The starting design is a nanobody of 115 residues, paired with a thiol-disulfide isomerase-like thioredoxin from Thermus. As modelled, it has no well-defined place on the target's surface. Every structure and binding effect described here comes from computation, and none has been measured in a laboratory.

Target sequence: MVLDPSVWASGLARSPGTPLAFVLALVEDWCPDCQQAIPVLAKAAGERARFFLRDQNPHLREAYRLGEKRIVPTFVFLDGGFRELARWYGRAGLPPGGPGEVYHARFPQWAEAMREEWARLLNPP

Starting nanobody: EVQLVESGGGLVQTGDSLRLSCAASGSIFSISVLAWFRQAPGKQRELVARVNPNGNTKYADFAKVRFTISRDTAKQTVYLQMSSLRPEDTAVYYCAVENQYDTYWGQGTQVTVSS

In silico complex, binder last:
Amino acid sequence: MVLDPSVWASGLARSPGTPLAFVLALVEDWCPDCQQAIPVLAKAAGERARFFLRDQNPHLREAYRLGEKRIVPTFVFLDGGFRELARWYGRAGLPPGGPGEVYHARFPQWAEAMREEWARLLNPP
Amino acid sequence: EVQLVESGGGLVQTGDSLRLSCAASGSIFSISVLAWFRQAPGKQRELVARVNPNGNTKYADFAKVRFTISRDTAKQTVYLQMSSLRPEDTAVYYCAVENQYDTYWGQGTQVTVSS
Repeated sequence: MVLDPSVWASGLARSPGTPLAFVLALVEDWCPDCQQAIPVLAKAAGERARFFLRDQNPHLREAYRLGEKRIVPTFVFLDGGFRELARWYGRAGLPPGGPGEVYHARFPQWAEAMREEWARLLNPP
Repeated sequence: EVQLVESGGGLVQTGDSLRLSCAASGSIFSISVLAWFRQAPGKQRELVARVNPNGNTKYADFAKVRFTISRDTAKQTVYLQMSSLRPEDTAVYYCAVENQYDTYWGQGTQVTVSS
């Protein structure tokens, strides 16, 4: 199953009636997208964020795979019963390349986009 | 699509050295993060050491002084030189090739360190 960004954003926004309790963040510290996304999530979600290294947590790695891929970063938005409300696979599909200066210079725009994608889940009306 | 074969494990005495080897098939070796992990009975798998494509390394605290990761790109082989081995190092050691989309693992090689 390949997630369309618009379907993904809609899924995040439309999990009615179930309050967010946790964000399970499956990451790796060597991953550049994780290095950018982790501090944004930590600031936005605070104590609700729980970080796990993908390669040291094989049960989580398999549970939250996307088809045949075990993507980092993967953020799973959960209620108090650990039911999944939404899932976010970062910038999957974007090349990891490009000049390092361009990649890093775009961090403010990336950070704002991430905050906007998560807004309803993290800050319900 | 990537196959990994570990070798070099065995039964050794406290204080001994061992060199583990991991031969990889496939074309992604030189552009991947290469790592050694270990898993002792009843414990979670943990990073021992890794080397990035740019040559930068990272070691777990228990490994910083006693273990060295290296690679030979021409042979598509990553090594773990272990010295001053202790009984606490007893575990199955796994070679890994990692990227943002997946991790590929070898079958593991047993290292057992007796008193």

Residues are numbered sequentially along each chain, with no antibody numbering scheme. Each design adds one mutation to the reference, meaning the best design so far, and is compared with it. The starting nanobody is the first reference.

## Design 1: E98K

E98K reverses a charge in the binder's CDR3, where the glutamate has no contacts that can be assigned. How does this mutation rate for predicted binding? Harmful, most likely. The nanobody still finds no clear position, so there are no contacts to explain the decline. The reference stays.

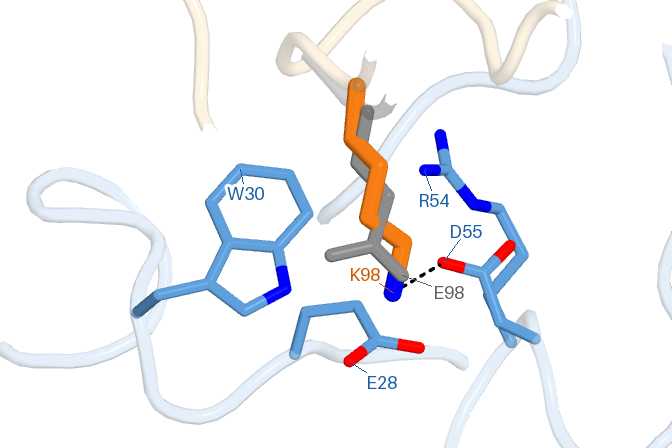
E98K near target E28, W30, R54 and D55, with the old side chain in gray, the new one in orange and target residues in blue. Each close-up shows one of several predicted models, with close polar atoms joined by dashes; the description keeps to bonds found in a majority of the models.

## Design 2: D102N

D102N removes a negative charge from CDR3, at another binder residue with no known partner. Does it compromise predicted binding relative to the reference? Yes, it does. The placement remains uncertain, which leaves the cause open, and the aspartate is kept.

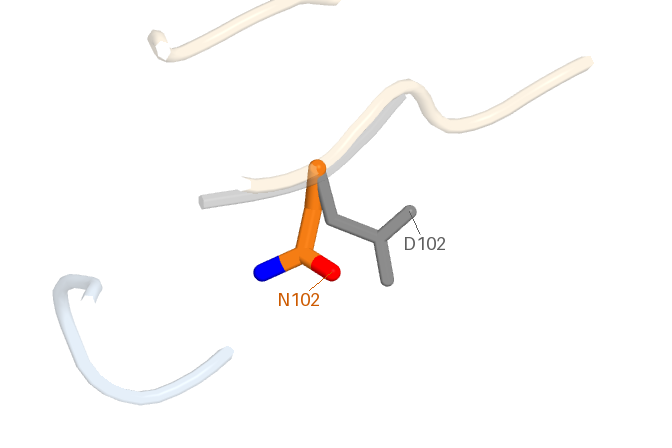
D102N with the old binder overlaid on the new pose, and no target residue close enough to draw.

## Design 3: E98M

E98M replaces the binder's unplaced glutamate with a flexible, nonpolar side chain. Is binding predicted to be tighter or looser? Much tighter. The nanobody now takes up a definite position, with M98 lying against target W30. Methionine can mould itself to an aromatic ring and has no charge to bury, which probably explains why it works where glutamate and lysine do not. This design becomes the reference.

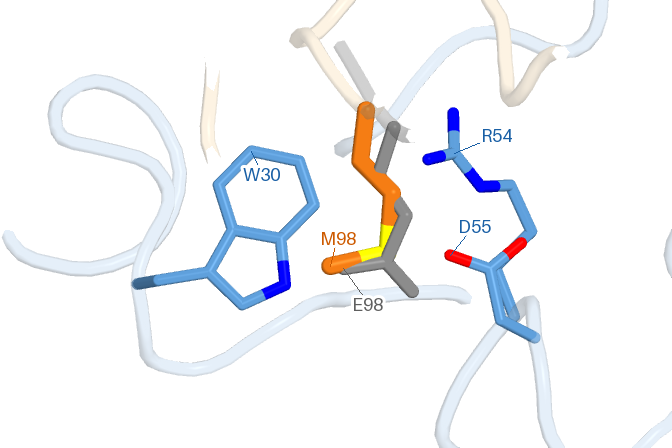
E98M beside target W30, R54 and D55.

## Design 4: N52D

N52D adds a negative charge in CDR2, where the binder's asparagine only grazes target W30. Is the modelled binding weaker or stronger? Neither. D52 makes no lasting contact with the target, suggesting that this position is too peripheral for the charge to matter. The reference is unchanged.

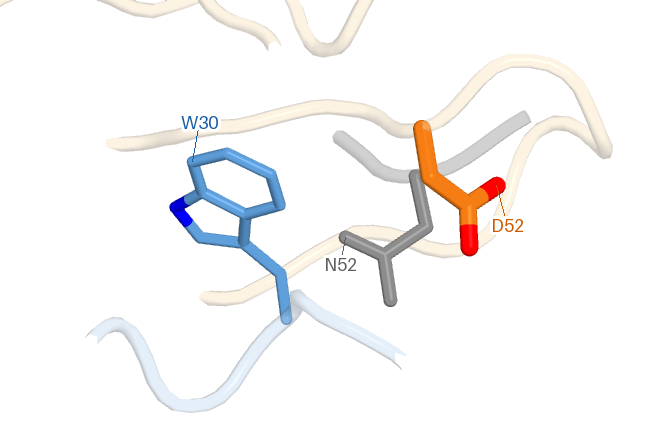
N52D near target W30.

## Design 5: D102F

With the nanobody now placed, its D102 forms salt bridges with target R61 and R70 and also rests against R70. D102F puts an aromatic ring there. Does this strengthen the predicted hold on the target? No, binding gets weaker.

F102 leans on target E68 and K69, but both salt bridges go, as does the hydrogen bond from the backbone of binder T103 to target R61. Binder Q100 gains hydrogen bonds to target D33 and R54, apparently too little to make up for the lost charge pairing. D102 stays.

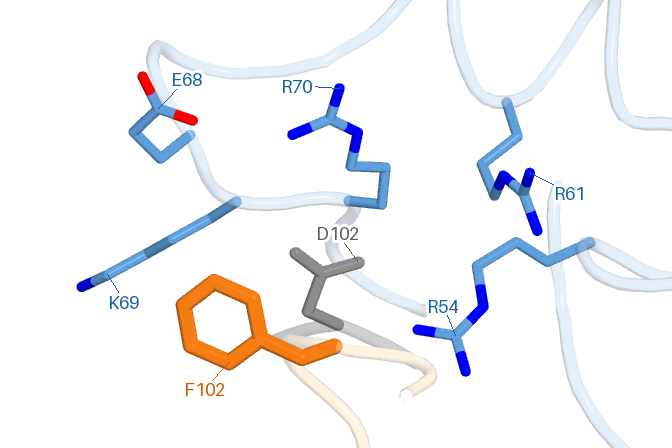
D102F among target R54, R61, E68, K69 and R70.

## Design 6: N99M

Binder N99, in CDR3, hydrogen-bonds to target R54 through its backbone. What impact does N99M have on predicted binding strength? It increases it.

M99 keeps that backbone bond and adds no contact of its own. The gains appear next door, where binder Q100 now touches target C31 and hydrogen-bonds to D33 and, through its backbone, to R54. Replacing the asparagine may help the loop settle into a better shape. This is the new reference, carrying E98M and N99M.

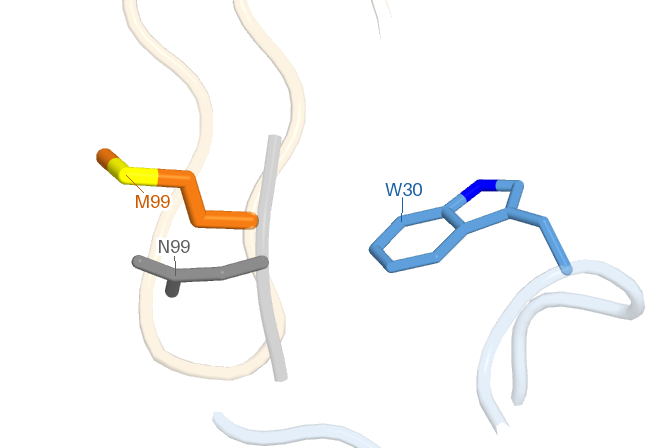
N99M near target W30.

## Design 7: M98H

In the reference, binder M98 nestles against target W30 and D55. M98H exchanges it for a polar ring. How does that rate for predicted binding? Very harmful, most likely. The nanobody no longer has a clear position. Histidine is stiffer and more polar than methionine, and together with the glutamate and lysine results this suggests that the site favors a pliable, nonpolar group. M98 is kept.

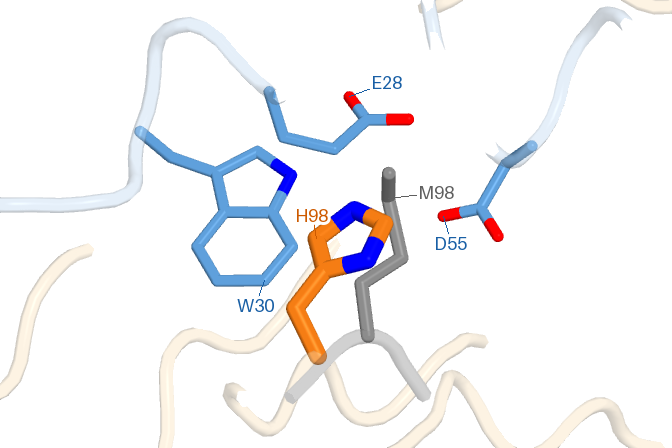
M98H beside target E28, W30 and D55.

## Design 8: M99A

M99A trims the side chain to a methyl group at a binder residue whose only contact is its backbone bond to target R54. Does this compromise predicted binding? No, it roughly matches the reference. A99 makes the same bond, so the length of methionine seems unnecessary, and the earlier gain may owe more to losing asparagine. With no advantage to the change, the reference keeps M99.

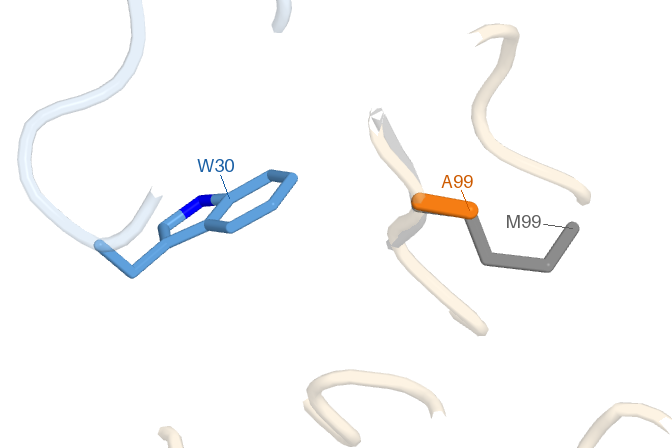
M99A near target W30.

## Design 9: D102Y

D102Y offers a ring with a hydroxyl group in place of the binder aspartate that pairs with target R61 and R70. Should we expect tighter or looser binding? Looser. Y102 still lies against R70, but the salt bridges disappear, along with the bond between the binder's T103 backbone and target R61. Asparagine, phenylalanine and tyrosine all fall short here, which points to the negative charge as the useful feature. The mutation is dropped.

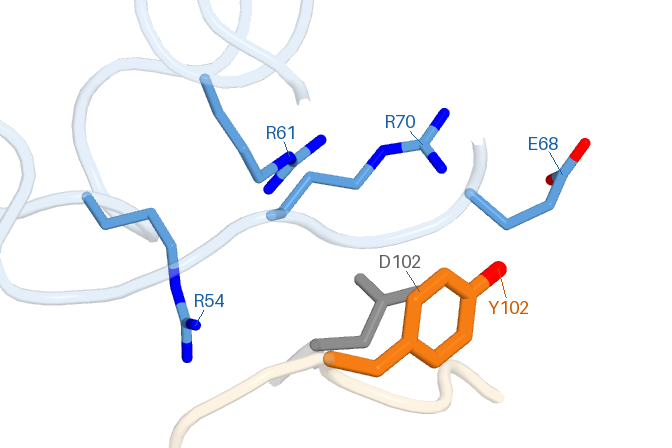
D102Y among target R54, R61, E68 and R70.

## Design 10: Q100N

Binder Q100, in CDR3, touches target C31 and V72 and hydrogen-bonds to D33 and to the backbone of V72. Its own backbone bonds to target R54 and to the V72 backbone. Q100N keeps the amide but shortens the side chain by one carbon. Is predicted binding weaker or stronger? Weaker.

Only the backbone pairing with V72 survives. The shorter amide probably cannot reach the partners that glutamine does, so Q100 remains.

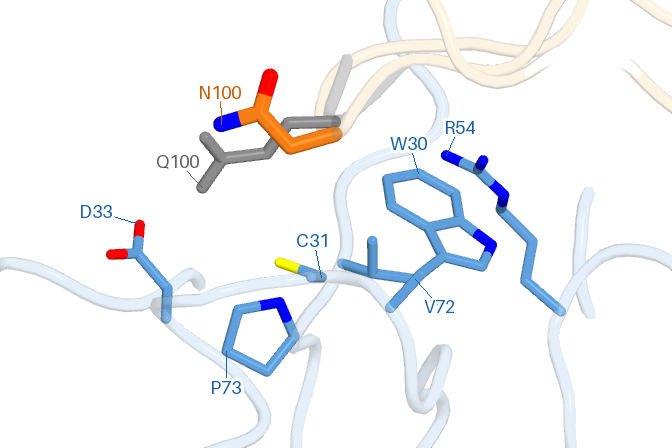
Q100N among target W30, C31, D33, R54, V72 and P73.

## Design 11: R50M

In CDR2, binder R50 forms a salt bridge with target D29 and lies against W30. R50M substitutes a long, uncharged side chain. Does it strengthen the modelled hold on the target? No, binding gets weaker. M50 preserves the contact with W30 but cannot pair with D29. Arginine seems to suit this spot because it serves both the ring and the acid beside it, and it is retained.

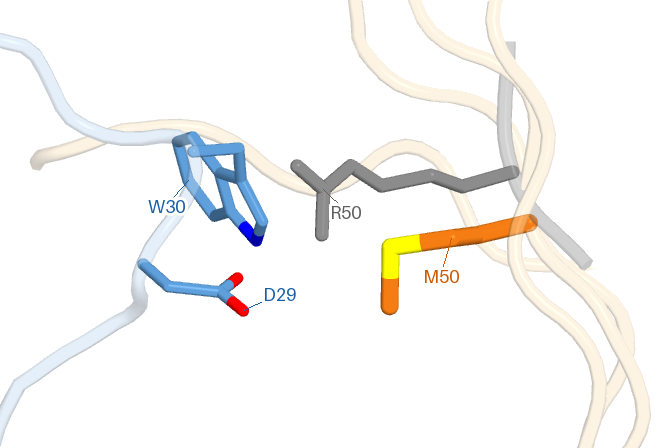
R50M beside target D29 and W30.

## Design 12: Y101G

Binder Y101, in CDR3, rests on target I71 and makes a backbone-to-backbone hydrogen bond with R70. Y101G removes the side chain altogether. What is the impact on predicted binding strength? It decreases sharply, and the nanobody's position becomes uncertain.

Glycine can make backbone bonds, but it offers nothing to cover I71 and makes the loop more flexible. Either effect could be responsible, and this design cannot separate them. Y101 stays.

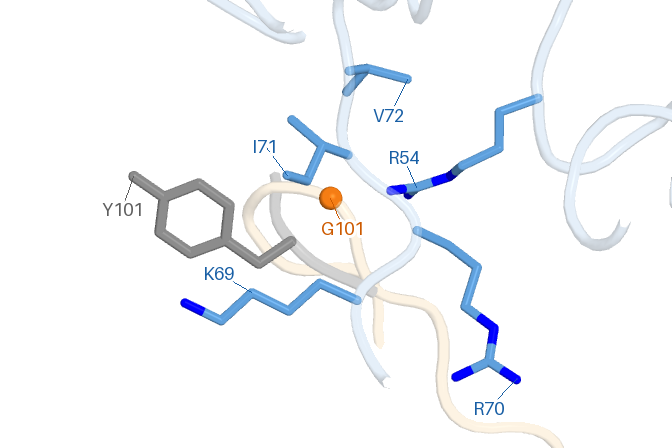
Y101G overlaid on the reference pose, with target R54, K69, R70, I71 and V72.

## Design 13: T103D

Binder T103, in CDR3, hydrogen-bonds to target R54 and D55, sits against D55, and bonds to R61 through its backbone. T103D brings a negative charge into this group. How does it rate for predicted binding? Very harmful, most likely.

D103 forms a salt bridge with target R61, and binder Q44 and Q100 pick up contacts with target P58 and D33, respectively. However, the threonine's hydrogen bonds are gone, binder D102 loses its hold on target R70, and binder W105 leaves target D55. A carboxylate cannot donate a hydrogen bond as a hydroxyl does, and it may repel D55. The reference stands.

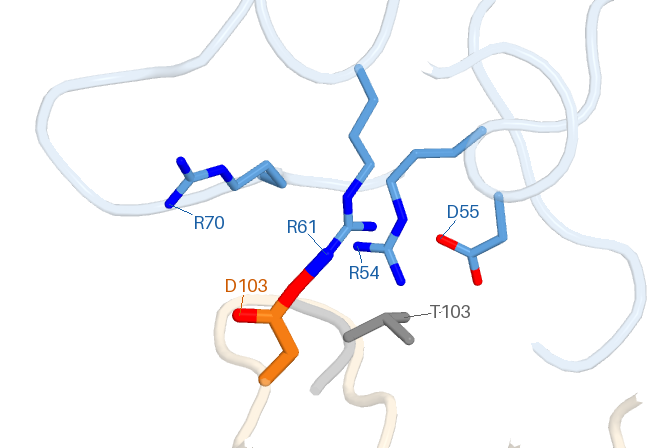
T103D among target R54, D55, R61 and R70.

## Design 14: M99Y

M99Y places an aromatic ring on the binder residue that touches the target only through a backbone bond to R54. Does it compromise predicted binding? Yes, severely. The model no longer settles on a placement. Since alanine and methionine both fit, a broad, rigid ring may crowd the interface or distort the loop, though there are no reliable contacts to confirm this. The mutation is set aside.

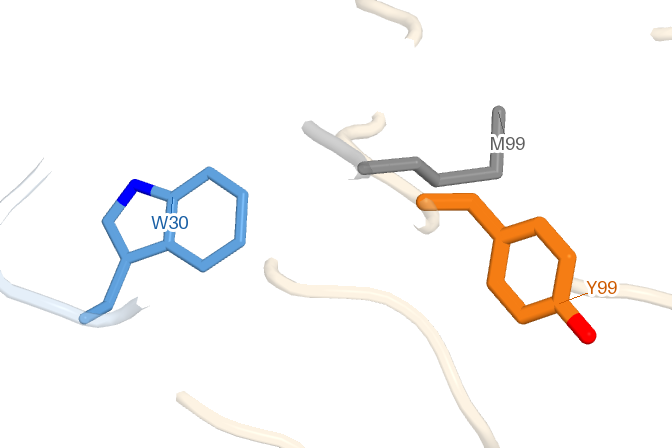
M99Y overlaid on the reference pose, near target W30.

## Design 15: T103V

T103V keeps the shape of the binder's threonine but swaps a methyl for its hydroxyl, at the residue that hydrogen-bonds to target R54, D55 and R61. Is the predicted binding tighter or looser? Much looser.

V103 touches target D55 and R61 without hydrogen-bonding to either. Binder D102 also loses its salt bridge with target R61 and its close fit against R70, and binder W105 parts from target D55. Because the two side chains are so alike in size, the missing hydroxyl is the likely cause. The reference keeps T103.

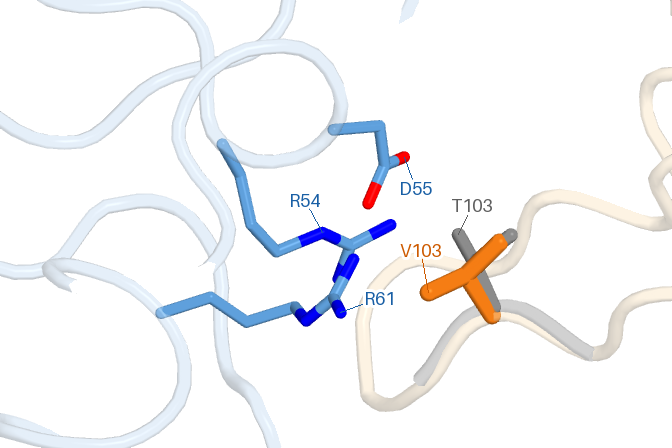
T103V beside target R54, D55 and R61.

## Design 16: M99W

M99W puts the largest side chain on the binder residue whose backbone bonds to target R54. Is binding expected to be weaker or stronger? Far weaker. As with tyrosine, the nanobody is left without a clear position. The two results together suggest that position 99 accepts a small or flexible nonpolar group but has no room for a large ring. M99 is carried on.

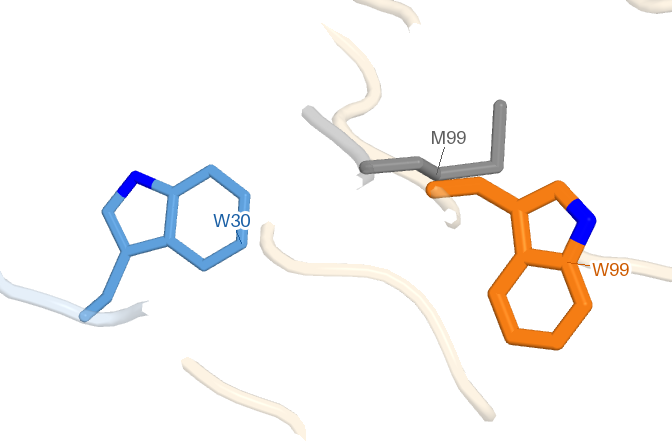
M99W overlaid on the reference pose, near target W30.

## Design 17: T103S

T103S removes the methyl group and keeps the hydroxyl of the binder threonine, which hydrogen-bonds to target R54, D55 and R61 and presses against D55. Does it strengthen the predicted hold on the target? Yes, it does.

S103 keeps the hydrogen bond to D55 and the backbone bond to R61. It gives up the bond to R54 and the packing against D55, but its side chain now bonds to R61 too. Without the methyl, the hydroxyl is probably freer to orient between the acid and the arginine. This design becomes the reference, adding T103S to E98M and N99M.

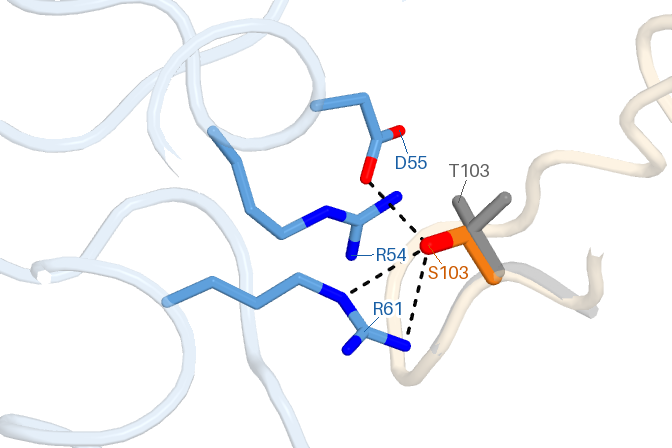
T103S beside target R54, D55 and R61.

## Design 18: N52L

N52L puts a nonpolar side chain where the binder's asparagine just brushes target W30. What is the impact on predicted binding strength? It is essentially unaffected. L52 does make fuller contact with W30, yet this brings no clear benefit. Aspartate is also neutral here, so position 52 appears to contribute little. The reference keeps N52.

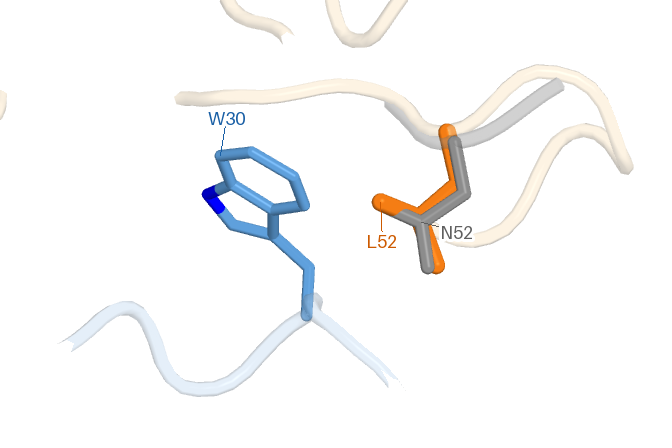
N52L near target W30.

## Design 19: Q100L

Q100L replaces the amide of binder Q100 with a branched hydrocarbon. The glutamine touches target C31 and V72 and hydrogen-bonds to D33, R54 and V72. How does the mutation rate for predicted binding? Very harmful, most likely.

L100 keeps the contact with C31 and the backbone pairing with V72, but the other hydrogen bonds vanish and the nanobody shifts on the target. Asparagine has the amide without the reach, and leucine has no polar tip, so the site seems to need both. Q100 is retained.

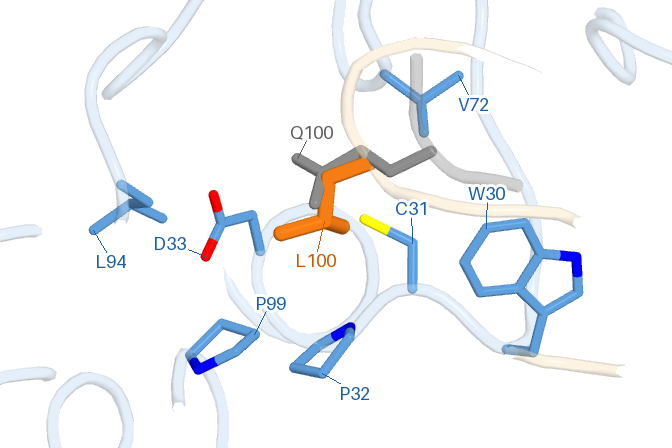
Q100L among target W30, C31, P32, D33, V72, L94 and P99.

## What this target wants from a binder

The best design overall is design 17, which carries E98M, N99M and T103S. It is predicted to bind far better than the starting nanobody, and its modelled interface is well defined.

Final nanobody: EVQLVESGGGLVQTGDSLRLSCAASGSIFSISVLAWFRQAPGKQRELVARVNPNGNTKYADFAKVRFTISRDTAKQTVYLQMSSLRPEDTAVYYCAVMMQYDSYWGQGTQVTVSS

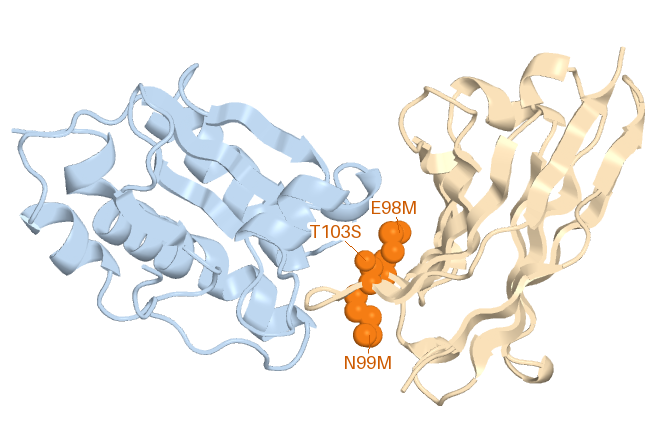
The whole final complex, with the target in pale blue, the binder in pale orange and the side chains that differ from the start as orange spheres.

The predictions favor an interface carried mainly by binder residues 98 to 103 of CDR3. At 98 they favor methionine, flexible and nonpolar, against target W30 and D55. Position 99 binds target R54 through its backbone and does about equally well with methionine or alanine. Position 100 calls for the length and amide of glutamine, to reach target D33 and the V72 backbone. Tyrosine at 101 covers target I71, aspartate at 102 pairs with target R61 and R70, and a small hydroxyl side chain at 103, preferably serine, links target D55 and R61.

Outside CDR3, the predictions favor arginine at binder position 50, which engages both target D29 and W30. Binder K58 also pairs with target D29, binder V33 touches target W30, and the framework residues F37 and W105 lie against target D55, with F37 also meeting target Q56. These four binder residues are not mutated here, so their importance is untested. Binder position 52 tolerates both substitutions tried.

In the binder, the predictions argue against charged residues or histidine at 98, large rings at 99, a shorter or nonpolar side chain at 100, glycine at 101, and losing the charge at 50 or 102 or the hydroxyl at 103. A new contact, even a salt bridge, is not enough for a predicted gain when it comes at the cost of the hydrogen bonds and charge pairs around it.